# Shaping a nanobody against a Paenibacillus DUF3006 protein

The target is a small DUF3006 domain-containing protein from Paenibacillus, and the sequence used here may be just one domain of it. The binding site spans several strands, their neighboring loops and a C-terminal helical stretch that mixes hydrophobic and charged side chains.

Target sequence: MRKGIIDRIEGEYAVIEFDGKTEDVLRSELPAEVKAGDTLVFGEGKVIIDTEATASRKEEIDSLMDELFEE

Starting nanobody: QVQLQESGGGLVMTGGSLRLSCAVSGRIDDIYAMAWFRQAPGKEREFVSGMSWSNGKTYSADSVKDRFTISRDKTKNTVYLQMNSLKPEDTAVYYCAAIRFVPRTYDNKITIETYWGQGTQVTVSS

Co-folded model of the target and the binder:
Amino acid sequence: MRKGIIDRIEGEYAVIEFDGKTEDVLRSELPAEVKAGDTLVFGEGKVIIDTEATASRKEEIDSLMDELFEE
Amino acid sequence: QVQLQESGGGLVMTGGSLRLSCAVSGRIDDIYAMAWFRQAPGKEREFVSGMSWSNGKTYSADSVKDRFTISRDKTKNTVYLQMNSLKPEDTAVYYCAAIRFVPRTYDNKITIETYWGQGTQVTVSS
Repeated sequence: MRKGIIDRIEGEYAVIEFDGKTEDVLRSELPAEVKAGDTLVFGEGKVIIDTEATASRKEEIDSLMDELFEE
Repeated sequence: QVQLQESGGGLVMTGGSLRLSCAVSGRIDDIYAMAWFRQAPGKEREFVSGMSWSNGKTYSADSVKDRFTISRDKTKNTVYLQMNSLKPEDTAVYYCAAIRFVPRTYDNKITIETYWGQGTQVTVSS
């Protein structure tokens, strides 16, 4: 099983970071609802959105935003 | 790439108002926050006001929080800064900024990337 995070979406491709390196993956091979910042799990020929990890990262981003703007 | 275009700057008398606009285009799905910064001659660029793109929460520096309001028009991908009760010390080049937060798998860190507009001059005269 591999974990990746979508760095950005460029046309027909998602640029996904796996352990410090990026790969271009066709959007047609991913769940239709993916967006930048989503955590994905690849395994057994399937790709799913790890909704718990995705939500946890969003909470961290909200905290960073508070620090960046409210200090 | 994200492209930012500011407008609405100009010369205004003390006590007056201006509304700055920042049109956002390009890869906008990656943006987590928008902000306004300003820089007066000989000073460092300072935060003015910001907005979370995800939940709409707004932030303002203490020096402007009763006078400046950040807002957005989702249908036009445009962010505004309404500046009221302007003072000479508000004179500066105002910059729009788009901010993305890029989470990484390899160390659980989050990279902050900031994109800047060209700036618009605001001059407040006595």

Residues are numbered sequentially along each chain, not by an antibody scheme. Every structure and every change in binding here is computed, not measured. Each candidate makes its swaps on the parent, the best nanobody so far.

## A33L and P103I

The nanobody's Ala33, in CDR1, touches the target's Met65 and Phe69, while Pro103, in CDR3, rests on target Ile5. After A33L and P103I, the binder is predicted to hold on far more loosely than the parent. No reliable pose emerges. Losing proline's rigidity may unsettle CDR3, but either swap could be responsible.

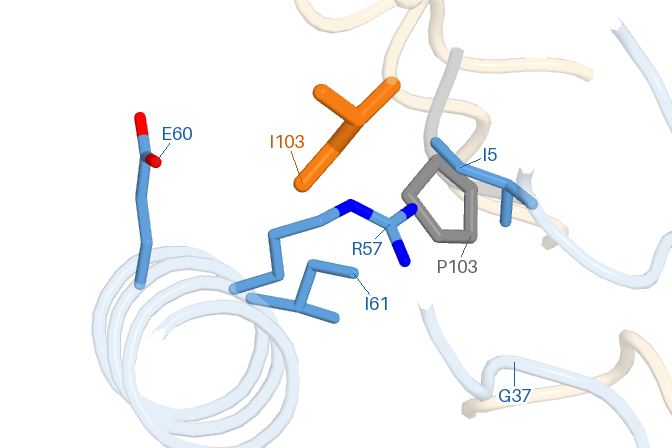
P103I near target Ile5, Arg57 and Ile61, with the old side chain gray, the new one orange and target residues blue. Throughout, dashed lines are the polar contacts of just the one model drawn; the text follows the consensus of the predictions, so the two can differ.

## T105L

Thr105, in CDR3, sits against the target's Gly4, Ile5 and Glu17, hydrogen bonding to Glu17 and the Asp19 backbone. Taken on its own, T105L appears to favor predicted binding strongly, and it becomes the parent. Leucine keeps the backbone bond to Glu17 and lies across Lys3, Gly4 and Ile5. Covering this strand probably outweighs the lost polar contacts.

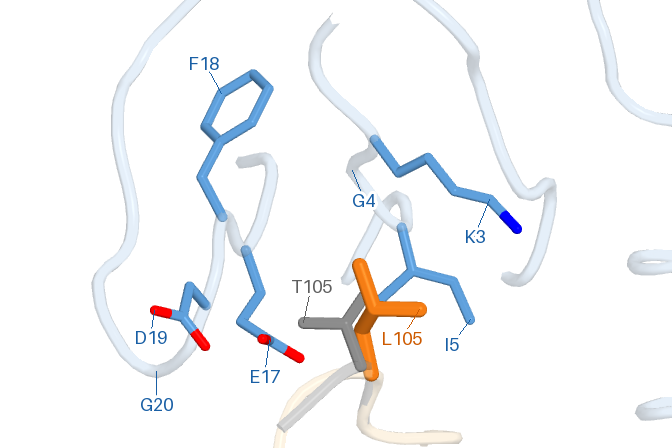
T105L among target Lys3, Gly4, Ile5 and Glu17.

## R27M and G50T

CDR1's Arg27 forms a salt bridge with target Glu10, though it lies near the like-charged Arg8. CDR2's Gly50 only grazes target Phe69. Together, R27M and G50T are a loss for predicted binding. Thr50 settles against Phe69, but Met27 makes little contact. The missing salt bridge is one possible cause.

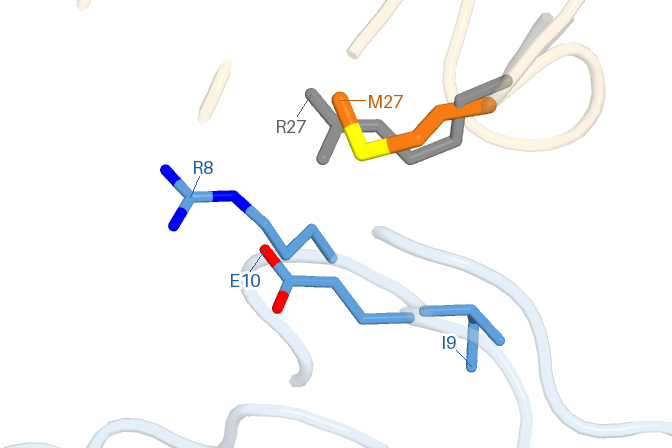
R27M beside target Arg8, Ile9 and Glu10.

## I110V

Ile110, in CDR3, leans on Glu60, Ile61 and Leu64 of the target helix. In the model, the I110V variant engages the target less strongly than the parent. Valine no longer reaches Glu60, and other CDR3 contacts with target Arg57 and Leu68 slip. Isoleucine's extra carbon probably helps seat the loop.

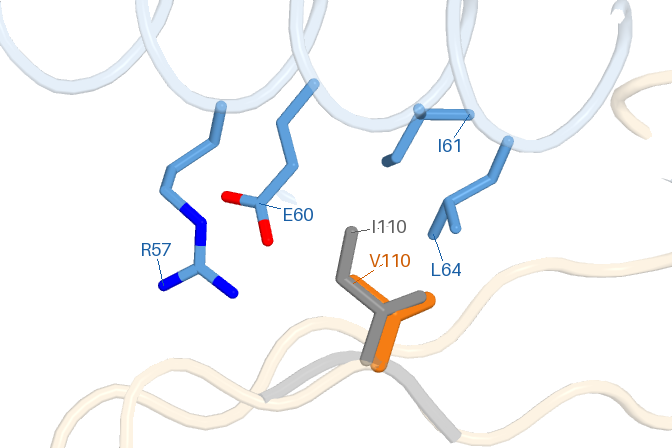
I110V against target Glu60, Ile61 and Leu64.

## F101N and R104K

In CDR3, Phe101 covers the target's Ile61, Leu64, Met65 and Leu68, and Arg104 makes a backbone hydrogen bond to target Arg57. F101N with R104K seems to diminish predicted affinity sharply. The model cannot place this binder with confidence. Polar asparagine is a poor match for a greasy patch, though the lysine may share the blame.

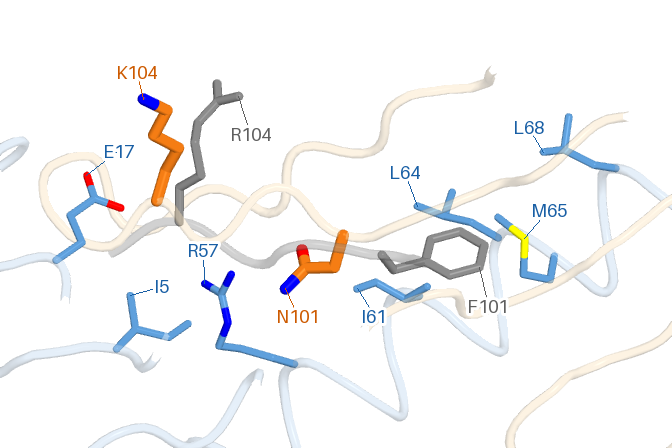
F101N and R104K with target Arg57, Ile61, Leu64, Met65 and Leu68.

## Y59M

Tyr59, in CDR2, hydrogen bonds to target Asp66 and lies against Asp66, Phe69 and Glu70. After Y59M, the modelled binder holds on more loosely than the parent. Methionine keeps only Phe69. This partly oily, partly acidic surface likely suits a ring tipped with a hydroxyl.

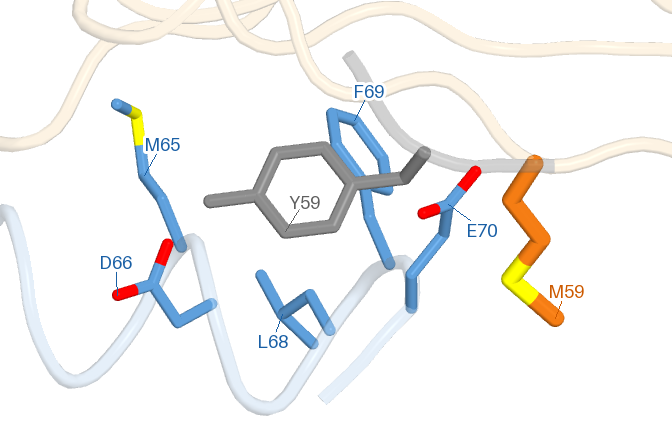
Y59M near target Asp66, Phe69 and Glu70.

## Y106F

Tyr106, in CDR3, touches the target's Asp19 and Gly20 and bonds to Glu17 through its backbone. On its own, Y106F appears binding-neutral in the prediction, so the parent stays. Phenylalanine keeps those contacts, suggesting that the hydroxyl adds little.

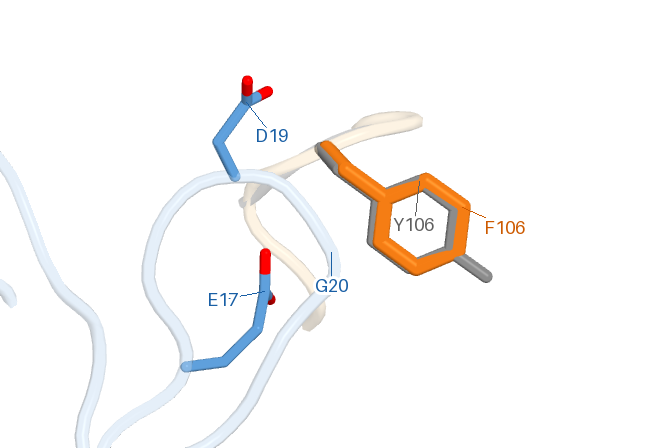
Y106F beside target Glu17, Asp19 and Gly20.

## R104I

This swap replaces only Arg104, the CDR3 residue with a backbone bond to target Arg57. R104I is a large loss for predicted binding. Isoleucine hardly meets the target, and the nanobody's Asn108 and Lys109 also lose their backbone bonds to Arg57, though Asn108 forms a different one. The branched side chain may distort the loop.

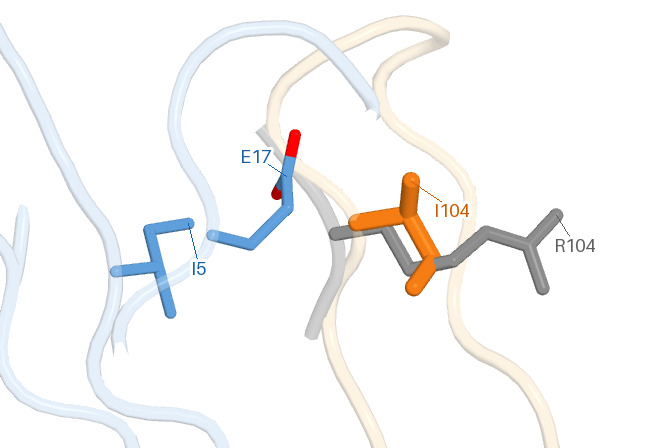
R104I near target Ile5 and Glu17.

## A33F

In the current parent, CDR1's Ala33 touches only target Phe69. The A33F variant is predicted to engage the target more strongly, and it becomes the new parent. The ring reaches both Met65 and Phe69, while the nanobody's Ile99 gives up its Phe69 contact. Phenylalanine probably fills hydrophobic space that alanine leaves open.

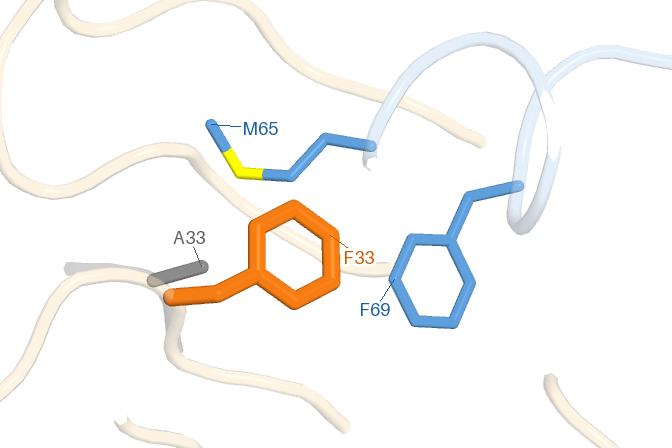
A33F against target Met65 and Phe69.

## S52D and Y59D

In CDR2, Ser52 touches target Met65, and Tyr59 spans Met65, Asp66, Phe69 and Glu70. S52D with Y59D seems to cut predicted affinity severely. No dependable pose results. The pair removes a ring and brings negative charge to an already acidic helix, so repulsion is plausible.

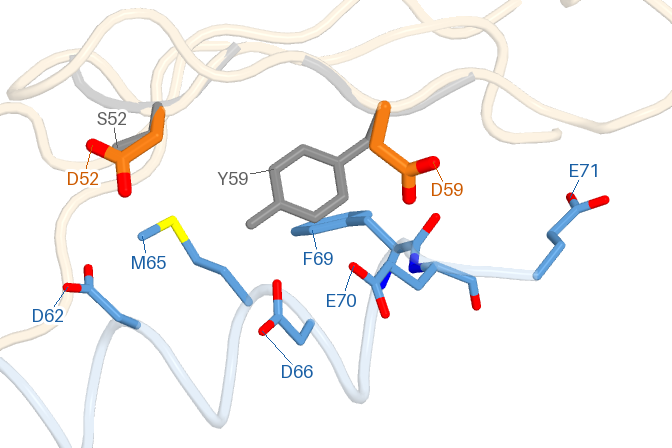
S52D and Y59D laid onto the parent's pose, near target Asp62, Met65, Asp66, Phe69 and Glu70.

## Y32W and Y106A

CDR1's Tyr32 rests on the target's Ile61 and Met65, and CDR3's Tyr106 on its Glu17, Asp19 and Gly20. After Y32W and Y106A, the binder is expected to hold on more tightly than the parent, and both swaps carry forward.

Surprisingly, Trp32 only brushes Met65, and Ala106 keeps just the backbone bond to Glu17. The gains lie elsewhere in CDR1, where Asp29 bonds to the backbone of target Ala36 and Asp30 meets target Lys35. The loop may have found a better seat, but neither swap can be credited alone.

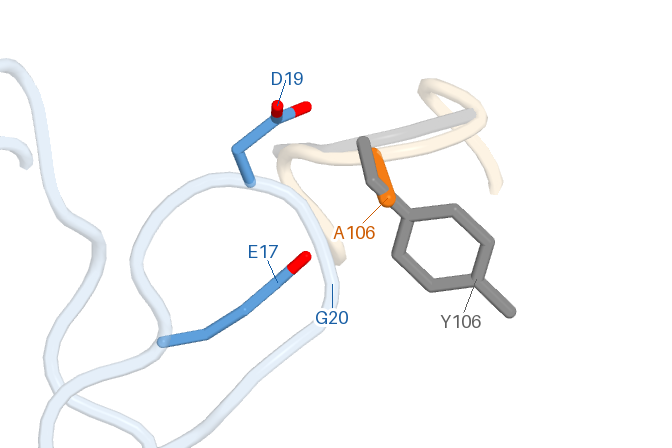
Y106A beside target Glu17, Asp19 and Gly20.

## D30L

Asp30, in CDR1, now forms salt bridges with the target's Lys35 and Lys58. Taken alone, D30L appears to disfavor predicted binding heavily. Leucine lies against target Arg8 instead, and neighboring CDR1 residues lose hold of Ala36. The salt bridges probably anchor the loop.

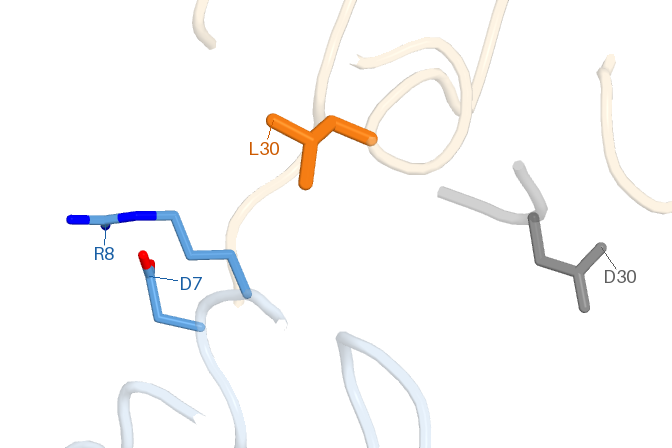
D30L near target Asp7 and Arg8, with the parent laid onto the new pose.

## D29E and S54H

CDR1's Asp29 hydrogen bonds to the backbone of target Ala36, while CDR2's Ser54 skims target Asp62. D29E with S54H is a major loss for predicted binding. His54 bonds to Asp62, but Glu29 finds no lasting partner and the nanobody's Asp30 parts from Lys35. Glutamate may fit poorly here, though its effect is not isolated.

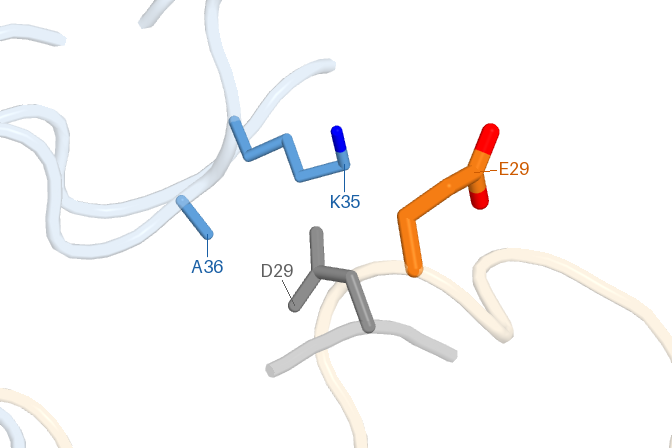
D29E beside target Lys35 and Ala36.

## D29N

Here Asp29, with its bond to target Ala36, changes alone. In the model, the D29N variant engages the target far less strongly than the parent. Asparagine makes no stable contact, and Asp30 again moves off target Lys35. Since the two side chains are similar in size, the negative charge likely matters.

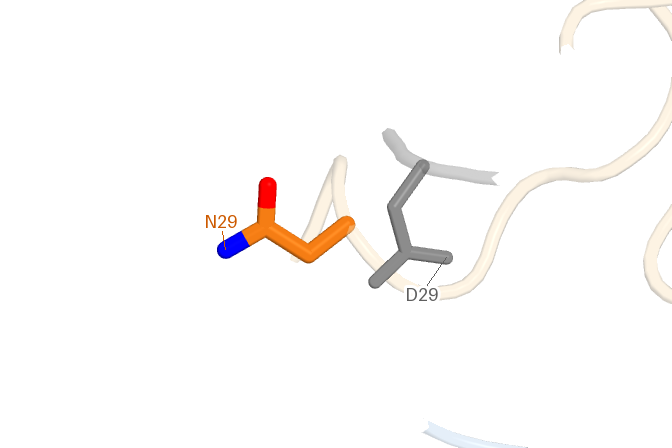
D29N, with the parent laid onto the new pose and no target residue close enough to draw.

## D30E

This swap lengthens Asp30, the CDR1 partner of target Lys35 and Lys58. D30E seems to leave predicted affinity intact, and the parent stays. Glutamate keeps the salt bridges, so charge apparently counts for more than length. Asp29's bond to Ala36 disappears without evident cost, so that bond alone may not explain Asp29's importance.

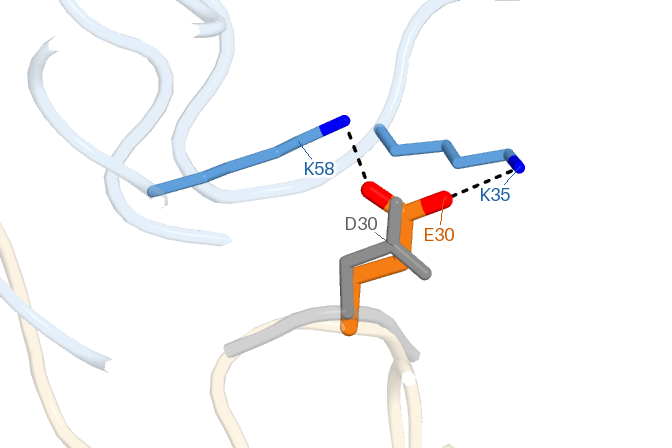
D30E with target Lys35 and Lys58.

## D29R

The charge is now reversed at Asp29, the CDR1 residue bonded to target Ala36. After D29R, the binder is predicted to hold on far more loosely than the parent. No convincing pose appears. Repulsion from the target's nearby Lys35 and Arg27 would fit the evidence that this position prefers aspartate.

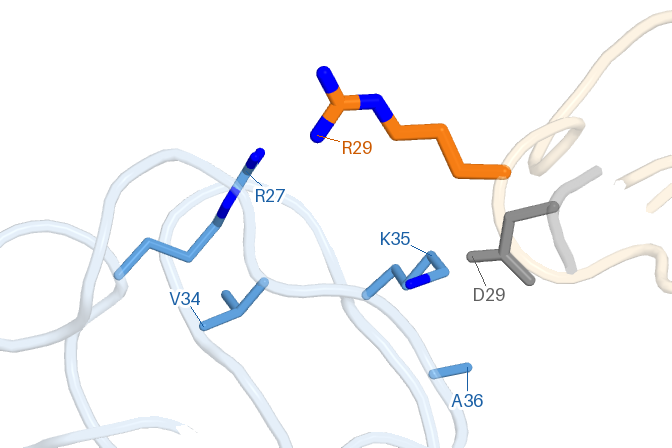
D29R near target Arg27, Val34, Lys35 and Ala36.

## R100M and L105F

In CDR3, Arg100 grips target Asp7 through a salt bridge and a bond to its backbone, while Leu105 covers target Lys3, Gly4 and Ile5. Together, R100M and L105F appear to disfavor predicted binding strongly. The pose becomes uncertain. Methionine cannot form the salt bridge and phenylalanine may crowd the strand, but their effects cannot be separated.

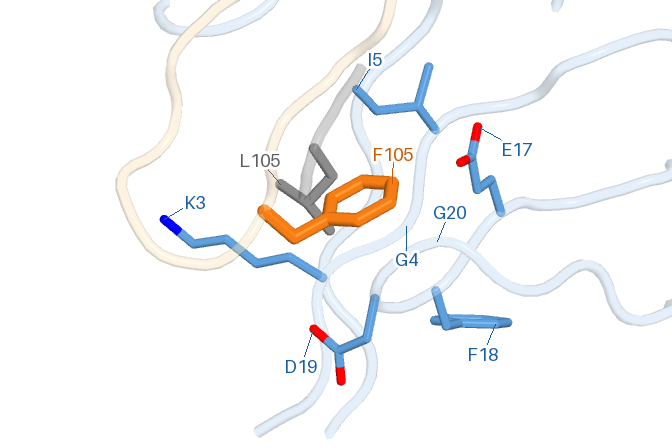
L105F among target Lys3, Gly4, Ile5 and Glu17.

## K57P and R104K

CDR2's Lys57 forms salt bridges with target Asp66 and Glu70, and CDR3's Arg104 bonds through its backbone to target Arg57. K57P with R104K is a steep loss for predicted binding. Again there is no trustworthy pose. Proline removes a charge and constrains the backbone, but R104K appeared in another weak pair and remains suspect.

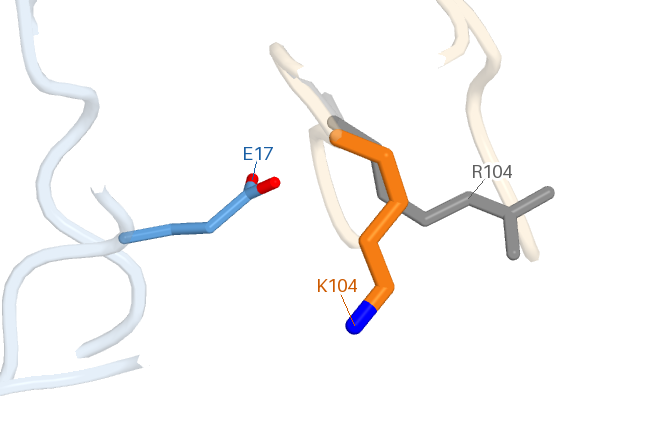
R104K near target Glu17.

## L105G

This swap strips CDR3's Leu105 of the side chain covering target Lys3, Gly4 and Ile5. The L105G variant is computed to engage the target far less strongly than the parent. Glycine just grazes Glu17, and neighboring Ala106 loses its backbone bond to that residue. Lost packing and added flexibility probably both contribute.

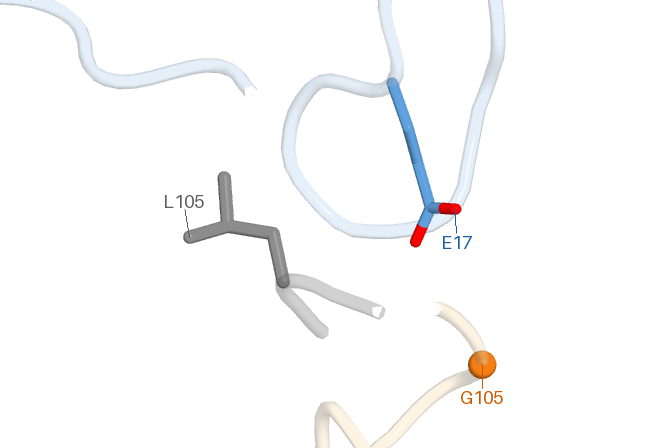
L105G near target Glu17, with the parent laid onto the new pose.

## What this target wants from a binder

The best design carries Y32W, A33F, T105L and Y106A. It is predicted to bind far better than the starting nanobody, with a confidently modelled interface.

Final nanobody: QVQLQESGGGLVMTGGSLRLSCAVSGRIDDIWFMAWFRQAPGKEREFVSGMSWSNGKTYSADSVKDRFTISRDKTKNTVYLQMNSLKPEDTAVYYCAAIRFVPRLADNKITIETYWGQGTQVTVSS

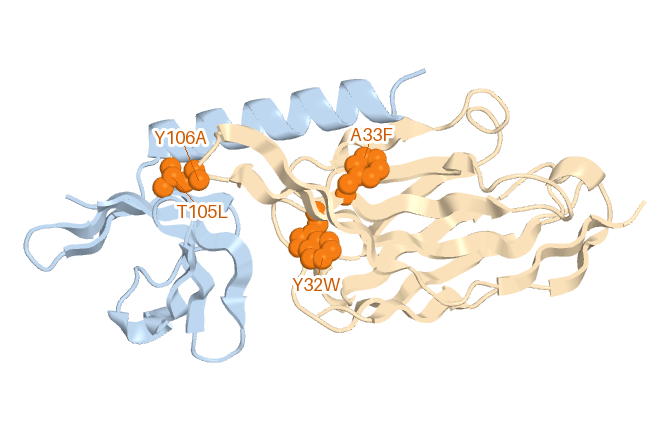
The final complex, with the target pale blue, the nanobody pale orange and side chains that differ from the start as orange spheres.

The predictions favor hydrophobic cover for the target helix: Phe33 over Met65 and Phe69, Ile110 against Ile61 and Leu64, and Tyr59 where Phe69 meets Asp66. Phe101 lies at the heart of this patch, though it was changed only in a pair. On the target's first strand, they favor a medium-sized aliphatic side chain, Leu105.

Around these patches, they favor complementary charge: aspartate at nanobody position 29, and either acid at 30 facing target Lys35 and Lys58. The nanobody's Arg100 and Lys57 meet acidic target residues and look worth keeping, on evidence from paired swaps only. Arg104 seems to support CDR3's backbone bonds to target Arg57, whereas position 106 tolerates different side chains.

The predictions argue against shrinking nanobody residues 105 or 110, replacing Tyr59 or Arg104, neutralizing the acids at 29 and 30, and, more tentatively, facing the acidic helix with more negative charge.